The target is a cupin type-2 domain-containing protein from Bacteroidota: MNMTKLIFLISICYIATSCNQNKKSKDINPNTSIDTIKDKVSLTTDSSNVEIDVVKVSPNNYKVLLENEYVRIVEYTLRPGEKDNLHNHPAKTEYVVSGGNIRVYPENGQPVDYNEVTGTVFWADKTTKHYVENIGNTTVKILLHEIKSVK

The starting design is a 66-residue minibinder: ISAEEVIKELRELIQRAARRGANPPLYRILVSLLEQAESGKFSPETLRAIFDSIVRFYDENRDRFQ

The two are predicted to dock like this:
């Protein structure tokens, strides 16, 4: 059971719980909406027999800080106006070191805008192919803790 | 050793990381990973190795990622 939903249930005189995201997933709650985290690029199994390694395709934006047989930690940096190259991600936990506004361009479908909030930590499953543009005026920096044993 | 015992050990690892003055991101990262292990996302036994790697990384880099 999701702990966040328990909090909403306690304050129940309100209809937010009954909306349950059927209005496009509990976006009433900004910033930590699971739909925002689990958008289409993060949820689907891509054709996935091909990994497009972020470090190889966007070496100016991704720096490996640690790698062993269990985990790889990469530092992602995207300056205002920059775009990276088409890639996908393994499953990982992300830590937003410095936030900003990004636009994610899936290989198929419409782009989606996010406000990355400094200090947030979240899990994201393996993603489909996409690339990212920094549409804001701050440098975005994120640590990705890629977990090698997760399918 | 049972999955429950491994999970208990990982919770203790999280507590030790917090007591050593671990920054808030480290604690949240380890909690996030433990939740995935509990949901069946990946093997609890390999999770200890992952936890140790991440704790060591943030200990060695505490000046940069606070």
């Amino acid at each position: 059971m999701n702990m966040t939903k328990l909090i909403f249930l306690i304050s129940i005189c309100y209809i937010a719980t009954s909306c349950n995201q059927n209005k496009k997933s509990k976006d009433i709650n900004p910033n930590t909406s699971i739909d925002t985290i689990k958008d289409k690029v993060s949820l689907t199994t891509d054709s996935s027999n091909v990994e497009i390694d972020v470090v190889k395709v966007s070496p100016n934006n991704y720096k490996v800080l640690l790698e062993n047989e269990y985990v790889r930690i990469v530092e992602y940096t995207l300056r205002p106006g920059e775009k990276d190259n088409l890639h996908n991600h393994p499953a990982k936990t992300e830590y937003v070191v410095s936030g900003g506004n990004i636009r994610v361009y899936p290989e198929n479908g419409q782009p989606v805008d996010y406000n990355e909030v400094t200090g947030t930590v979240f899990w994201a499953d393996k993603t489909t192919k996409h690339y990212v543009e920094n549409i804001g005026n701050t440098t975005v920096k994120i640590l990705l803790h890629e977990i090698k044993s997760v399918k | 050793i049972s999955a429950e015992e491994v999970i208990k050990e990982l919770r203790e690892l999280i507590q030790r990381a917090a007591r050593r003055g671990a920054n808030p991101p480290l604690y949240r990262i380890l909690v996030s990973l433990l939740e995935q292990a509990e949901s069946g996302k990946f093997s609890p036994e390999t999770l200890r190795a992952i936890f140790d790697s991440i704790v060591r990384f943030y200990d060695e880099n505490r000046d940069r990622f606070q």

The site lies mostly on the target's β-strands, which present aliphatic residues such as Val121, Leu143 and Ile147, the rings of Tyr95, Trp123 and His145, and polar Thr93 and Glu75. Target loops add Asn68, Tyr70 and Asp125. The binder meets this surface with helices 2 and 3 and the loop between them.

However believable, the structures and binding effects here are computed, not measured. Each candidate is built on the template, meaning the best design so far, and every swap is in the binder.

How do Q36F and F57I affect predicted binding? They impair it greatly. In the template, binder Gln36 hydrogen-bonds to and rests against target Trp123, while binder Phe57 covers target Leu65, Leu66 and Ile73. Phenylalanine cannot make that bond and isoleucine offers less surface, so either could hurt. The candidate has no reliable pose to settle the matter.

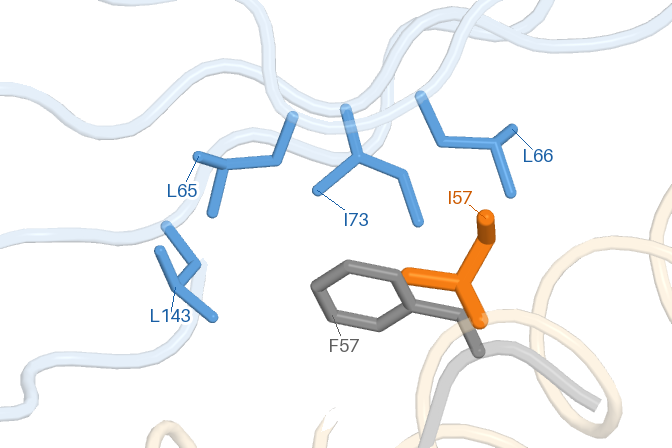
F57I is overlaid on the earlier pose beside target Leu65, Leu66 and Ile73, with the old side chain gray, the new one orange and target residues blue. Only one of the repeated predictions is pictured each time, with dashes for its possible hydrogen bonds; the text follows the consensus of the predictions, so the two can differ.

True or false: with I29W and F42H, is predicted binding weaker than the template's? True, far weaker. Binder Ile29 originally sits against target Thr93, Val121 and His145, and loop residue Phe42 against target Ile147 and Val150. The candidate cannot be placed with confidence. Tryptophan may be too bulky for its spot, or histidine too polar for its greasy patch.

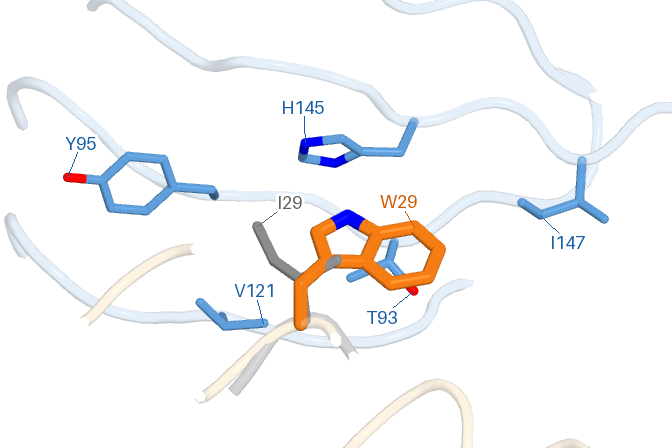
I29W is overlaid on the earlier pose among target Thr93, Val121 and His145.

Are S32T and F42L expected to enhance or reduce affinity? They are expected to reduce it sharply. The binder adopts a different pose. Its Ser32, on helix 2, hydrogen-bonds to target Thr93, whereas Thr32 bonds to target Asn68 and touches Leu66. Binder Leu42 gives up target Ile147 and Val150 and only grazes Leu65. Both replacements of Phe42 accompany large setbacks, suggesting that its ring matters, though neither is tested alone.

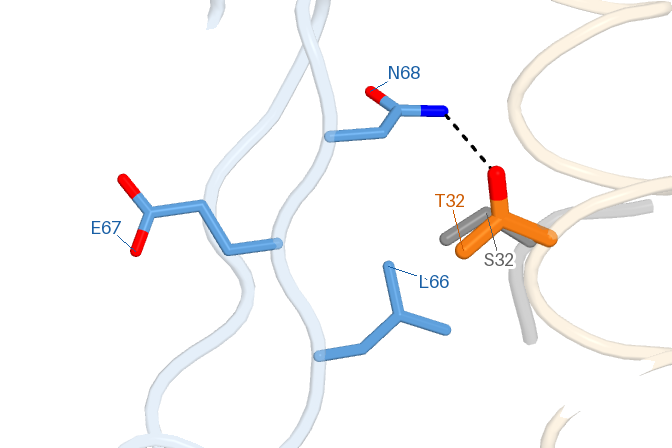
S32T appears near target Leu66 and Asn68, with the old binder overlaid on the new pose.

What is the predicted binding outcome of Q36L and Y58F? Severely impaired binding. On helix 3, the template's Tyr58 lies against target Leu143 and His145 and hydrogen-bonds to the histidine. Phenylalanine lacks the hydroxyl, just as leucine lacks the amide that bonds to target Trp123. Losing these polar groups is a plausible cause, but no dependable pose emerges.

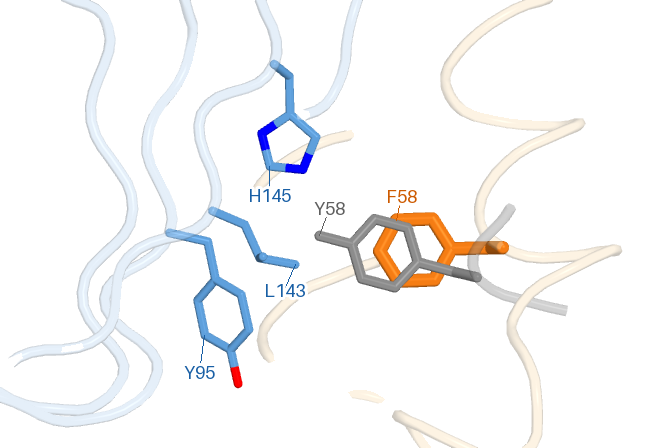
Y58F is overlaid on the earlier pose beside target Tyr95, Leu143 and His145.

Is it true that Q36N and I50V weaken predicted binding? No, it stays about the same, and the template is unchanged. Binder Asn36 keeps both the hydrogen bond and the packing with target Trp123, so a shorter amide seems to serve. On helix 3, Val50 retains isoleucine's contact with target Ile147 and also meets Tyr70.

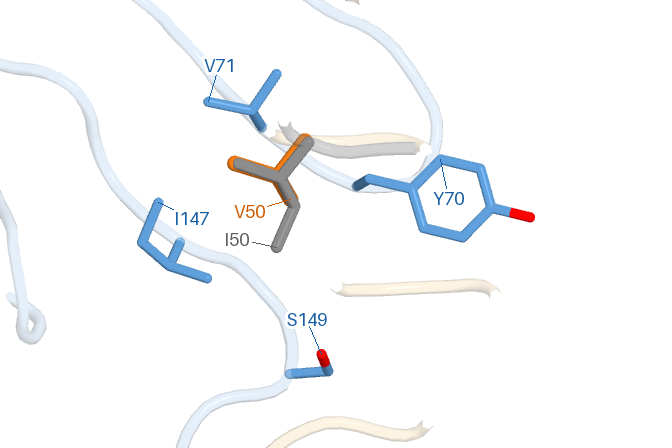
I50V is shown with target Tyr70, Val71 and Ile147.

Should Q36L and Y58L raise or lower computed affinity? They lower it greatly, leaving no trustworthy pose. Leucines can reproduce neither binder Gln36's hydrogen bond to target Trp123 nor binder Tyr58's to target His145, and position 58 also loses its ring. Hydrophobic character alone appears insufficient at one or both positions.

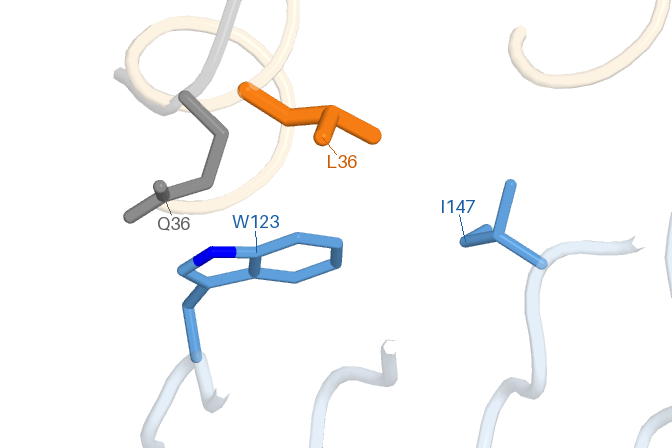
Q36L is shown with target Trp123 and Ile147.

What happens to predicted binding with R64M and F65W? It is badly impaired. Near the end of helix 3, the template's Arg64 forms a salt bridge with target Glu75, and its Phe65 leans on target Tyr95 and Leu143. The candidate docks differently, with neither new residue in lasting contact. The missing charge or the larger ring could be responsible.

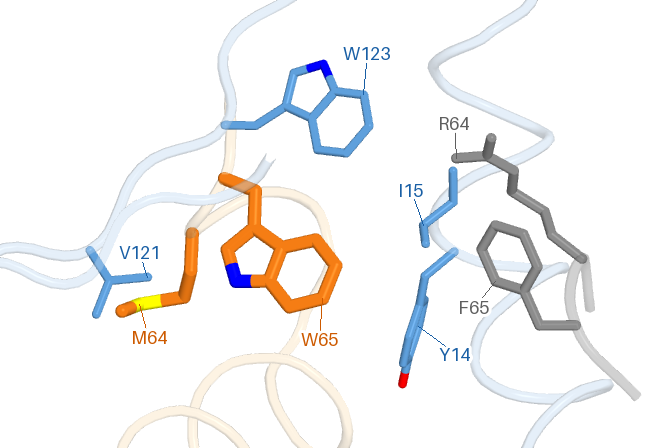
F65W and R64M appear with target Tyr14, Ile15, Val121 and Trp123, the old binder overlaid on the new pose.

True or false: with S32V and K41R, is the binder predicted to bind less well than the template? False; it is predicted to bind better, and this candidate becomes the template. Binder Val32 trades serine's hydrogen bond for packing against target Thr93, Val121 and Trp123, a largely nonpolar patch that should suit its methyl groups. In the loop, Arg41 keeps lysine's contact with target Trp123 and salt bridge to Asp125, and reaches Val150.

As the pose shifts, binder Leu33 gains target Thr93 and binder Ile50 gains target Val71, while binder Ile29 leaves Thr93 and binder Gln36 loses its hydrogen bond. Neither swap can claim the credit alone.

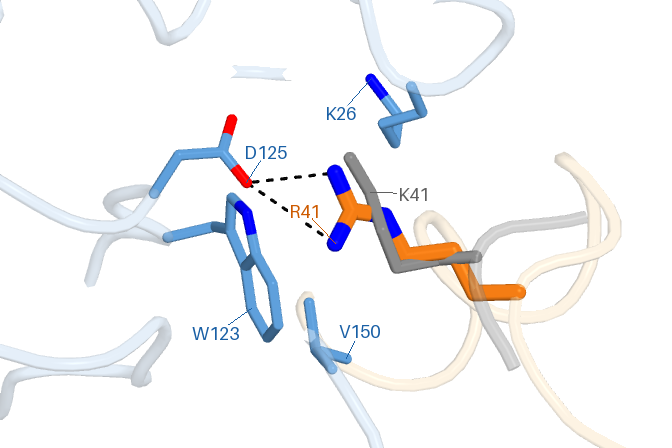
K41R appears near target Trp123, Asp125 and Val150, with the old binder overlaid on the new pose.

Are R19E and F65Y expected to be affinity-enhancing or affinity-reducing? They are expected to be neither, and are not kept. Position 19, on helix 1, has no stable target contact with either charge. The template's Phe65 now touches only target Leu143; in a shifted pose, Tyr65 adds target Leu65, Val97 and a hydrogen bond to Glu75. The contacts do not explain why this brings no gain.

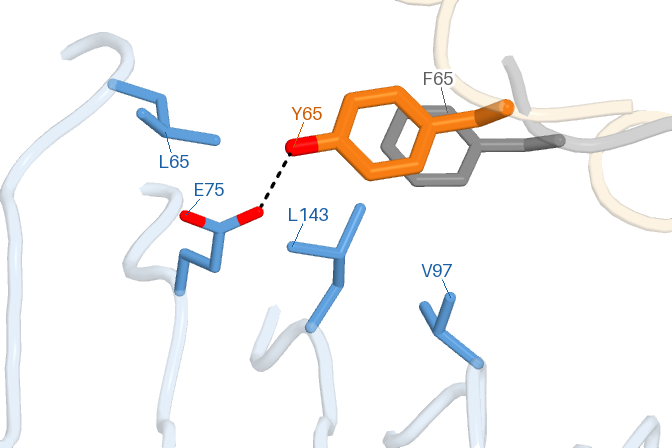
F65Y is shown with target Leu65, Glu75, Val97 and Leu143.

How does predicted binding respond to P25G and R28K? It is essentially unchanged, so the template stays. On helix 2, Pro25 rests on target Tyr95, whereas Gly25 merely brushes that residue and target Val121. Binder Lys28 does what arginine does, bonding to the backbone of target Gly119 and lying along Val121. The pose shifts, bringing binder Arg64 onto target Leu65 but also near the like charge of target Lys63. Small gains and losses may cancel.

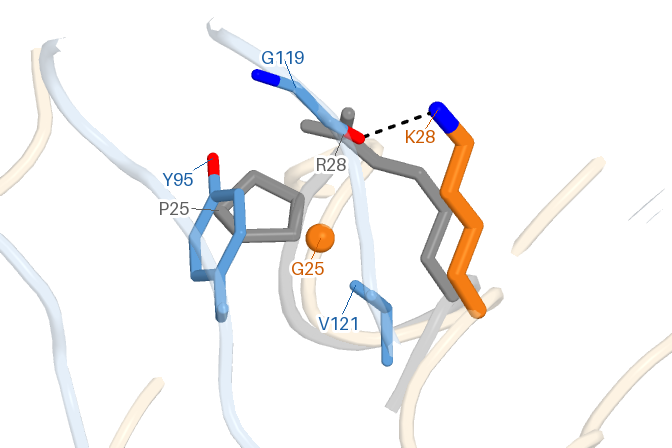
R28K and P25G appear near target Tyr95, Gly119 and Val121, with the old binder overlaid on the new pose.

Is it true that Q36W and S53Y leave predicted binding below the template's? Yes, far below. Binder Trp36 still touches target Trp123. On helix 3, Ser53 hydrogen-bonds to target Asn68 and touches Val71, while Tyr53 lies against target Asn68 and Tyr70 without that bond. The pose shifts, binder Leu33 and Arg41 both leave target Trp123, and the salt bridge to Asp125 breaks. The added bulk may lever these contacts apart.

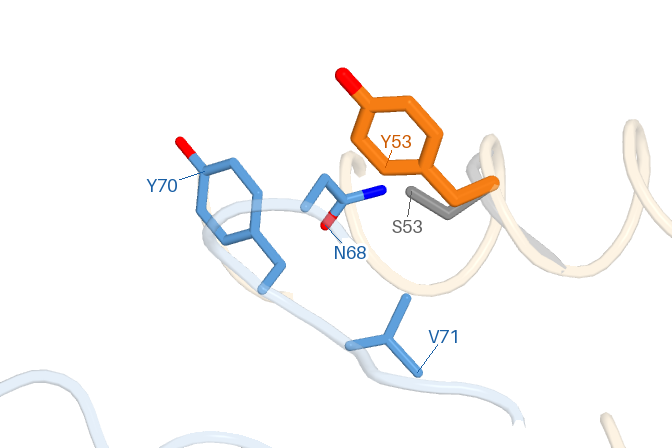
S53Y appears near target Asn68, Tyr70 and Val71, with the old binder overlaid on the new pose.

Are I14W and I50R expected to strengthen or weaken binding? They are expected to weaken it greatly. Position 14, on helix 1, makes no lasting target contact before or after. Ile50 sits on target Val71 and Ile147; Arg50 keeps the latter, meets target Tyr70 and bonds to the backbone of Lys148. But the pose moves, and binder Val32 loses target Val121 while binder Leu33 loses target Thr93 and Trp123. A long, charged chain may fit this patch poorly, or tryptophan may disturb the binder's fold.

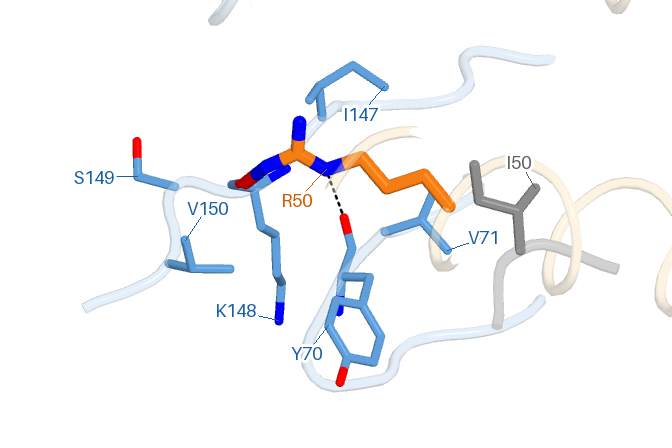
I50R is shown with target Tyr70, Val71, Ile147 and Lys148.

What is the predicted binding outcome of S43D and I50V? Improved binding, and both swaps enter the template. In the loop, Ser43 has no steady partner and Asp43 only skims target Lys151, although their charges are complementary. The smaller Val50 keeps target Ile147 and exchanges Val71 for Tyr70.

In the shifted pose, binder Arg41 hydrogen-bonds to the backbone of target Lys151, including through its own backbone, and binder Glu45 bonds to target Tyr70. These gains may outweigh Arg41 leaving target Trp123 and binder Phe42 leaving target Val150. Since I50V gives no gain alongside Q36N on the starting design, the benefit may depend on Asp43 or the newer template.

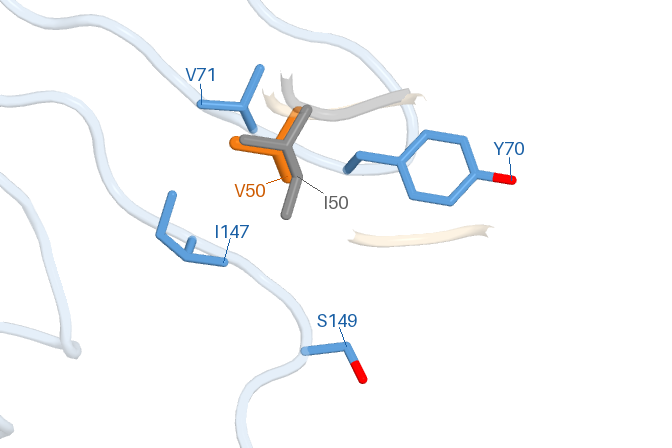
I50V is shown among target Tyr70, Val71, Ile147 and Ser149.

True or false: with Y58F and F65L, does predicted binding fall short of the template's? True, it is weaker. Binder Tyr58 contacts target Tyr95, Leu143 and His145, bonding to the last, while Phe58 hardly reaches the histidine. Binder Leu65 keeps target Leu143 and adds Tyr95, and binder Arg64 gains target Leu65. The losses center on position 58, suggesting that the hydroxyl helps seat the ring.

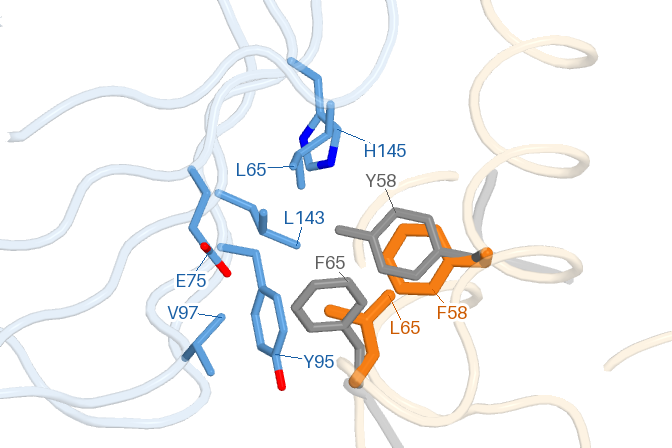
F65L and Y58F are shown with target Tyr95, Leu143 and His145.

Are R28T and V50Y expected to enhance or reduce affinity? They are expected to reduce it. Binder Thr28 still touches target Val121 but seems too short for arginine's bond to Gly119. Tyr50 keeps valine's partners and adds target Val71 and a bond to the Lys148 backbone. Other contacts form too, including a bond from binder Asn23 to target Tyr95. However, binder Leu33 loses target Thr93, and binder Arg41 loses target Val150 and a bond to Lys151. The new contacts apparently fail to repay those lost.

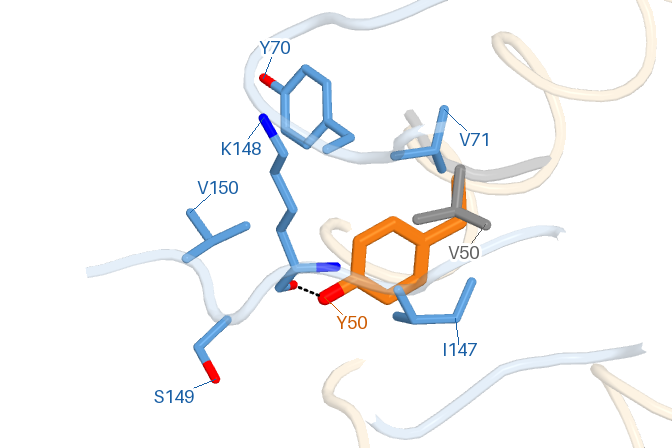
V50Y is shown with target Tyr70, Val71, Ile147 and Lys148.

How do L33H and G40E change predicted binding? They impair it severely. On helix 2, Leu33 nestles against target Thr93 and Trp123; His33 bonds to the threonine and touches target Ile147 but leaves the tryptophan. In the loop, Gly40 faintly touches target Lys151, and Glu40 finds no stable partner. Binder Arg41 also loses its bonds to Lys151, and binder Val32 loses target Val121. A polar ring may suit this patch poorly, or the loop may need glycine's flexibility.

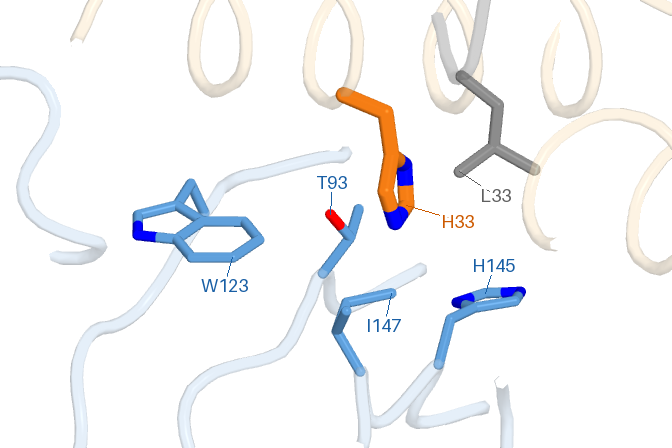
L33H is shown with target Thr93, Trp123 and Ile147.

Is it true that R64L and F65Y weaken predicted binding? No, it is about as good as the template's, and the swaps are not carried forward. Binder Leu64 gives up the salt bridge to target Glu75 and finds no replacement, while Tyr65 keeps target Leu143 and adds Val97. Target Val150 passes from binder Arg41 to Phe42. The bridge therefore looks dispensable, at least with tyrosine next door.

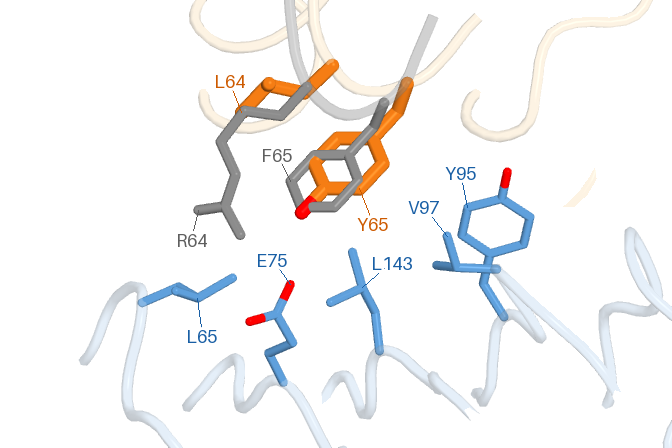
F65Y and R64L are shown with target Glu75, Val97 and Leu143.

The best design overall carries S32V, K41R, S43D and I50V. It has a confidently modelled interface and is predicted to bind better than the start: ISAEEVIKELRELIQRAARRGANPPLYRILVVLLEQAESGRFDPETLRAVFDSIVRFYDENRDRFQ

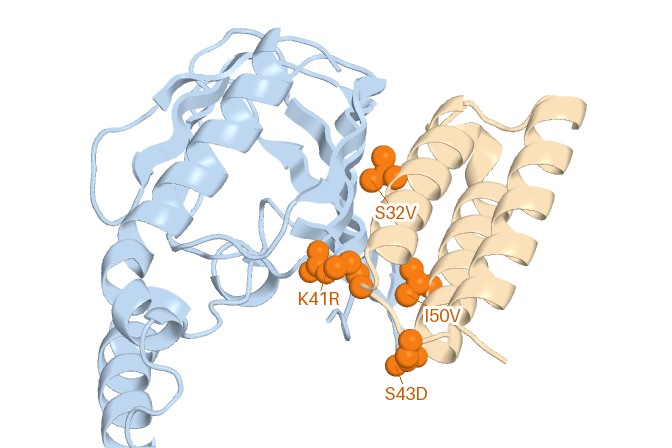
The final complex shows the target in pale blue, the binder in pale orange and the side chains that differ from the start as orange spheres.

What does this target want from a binder? Because the swaps come in pairs, preferences at single positions are inferences. On helix 2, the predictions favor aliphatic Ile29, Val32 and Leu33 over the target patch of Thr93, Val121, Trp123 and His145. Beside them, they favor a long basic residue at 28 to reach the backbone of target Gly119, and an amide at 36 for target Trp123. In the loop, they favor Arg41 engaging target Asp125 and Lys151 and Phe42 against target Trp123 and Ile147, flanked by Gly40 and Asp43.

On helix 3, the predictions favor a compact hydrophobic residue such as valine at 50 against target Tyr70 and Ile147, a small polar Ser53 bonding to target Asn68, Phe57 over target Leu65, Leu66 and Ile73, and Tyr58 with its hydroxyl available to target His145. Binder positions 19, 25 and 64 look more forgiving, and 65 accepts phenylalanine or tyrosine. The predictions disfavor candidates that put large rings at 29, 36, 50 or 53, place polar or charged groups at 33, 42 or 50, or remove the hydrogen-bonding groups at 36 and 58. An added contact appears worthwhile only when the rest of the interface stays well seated.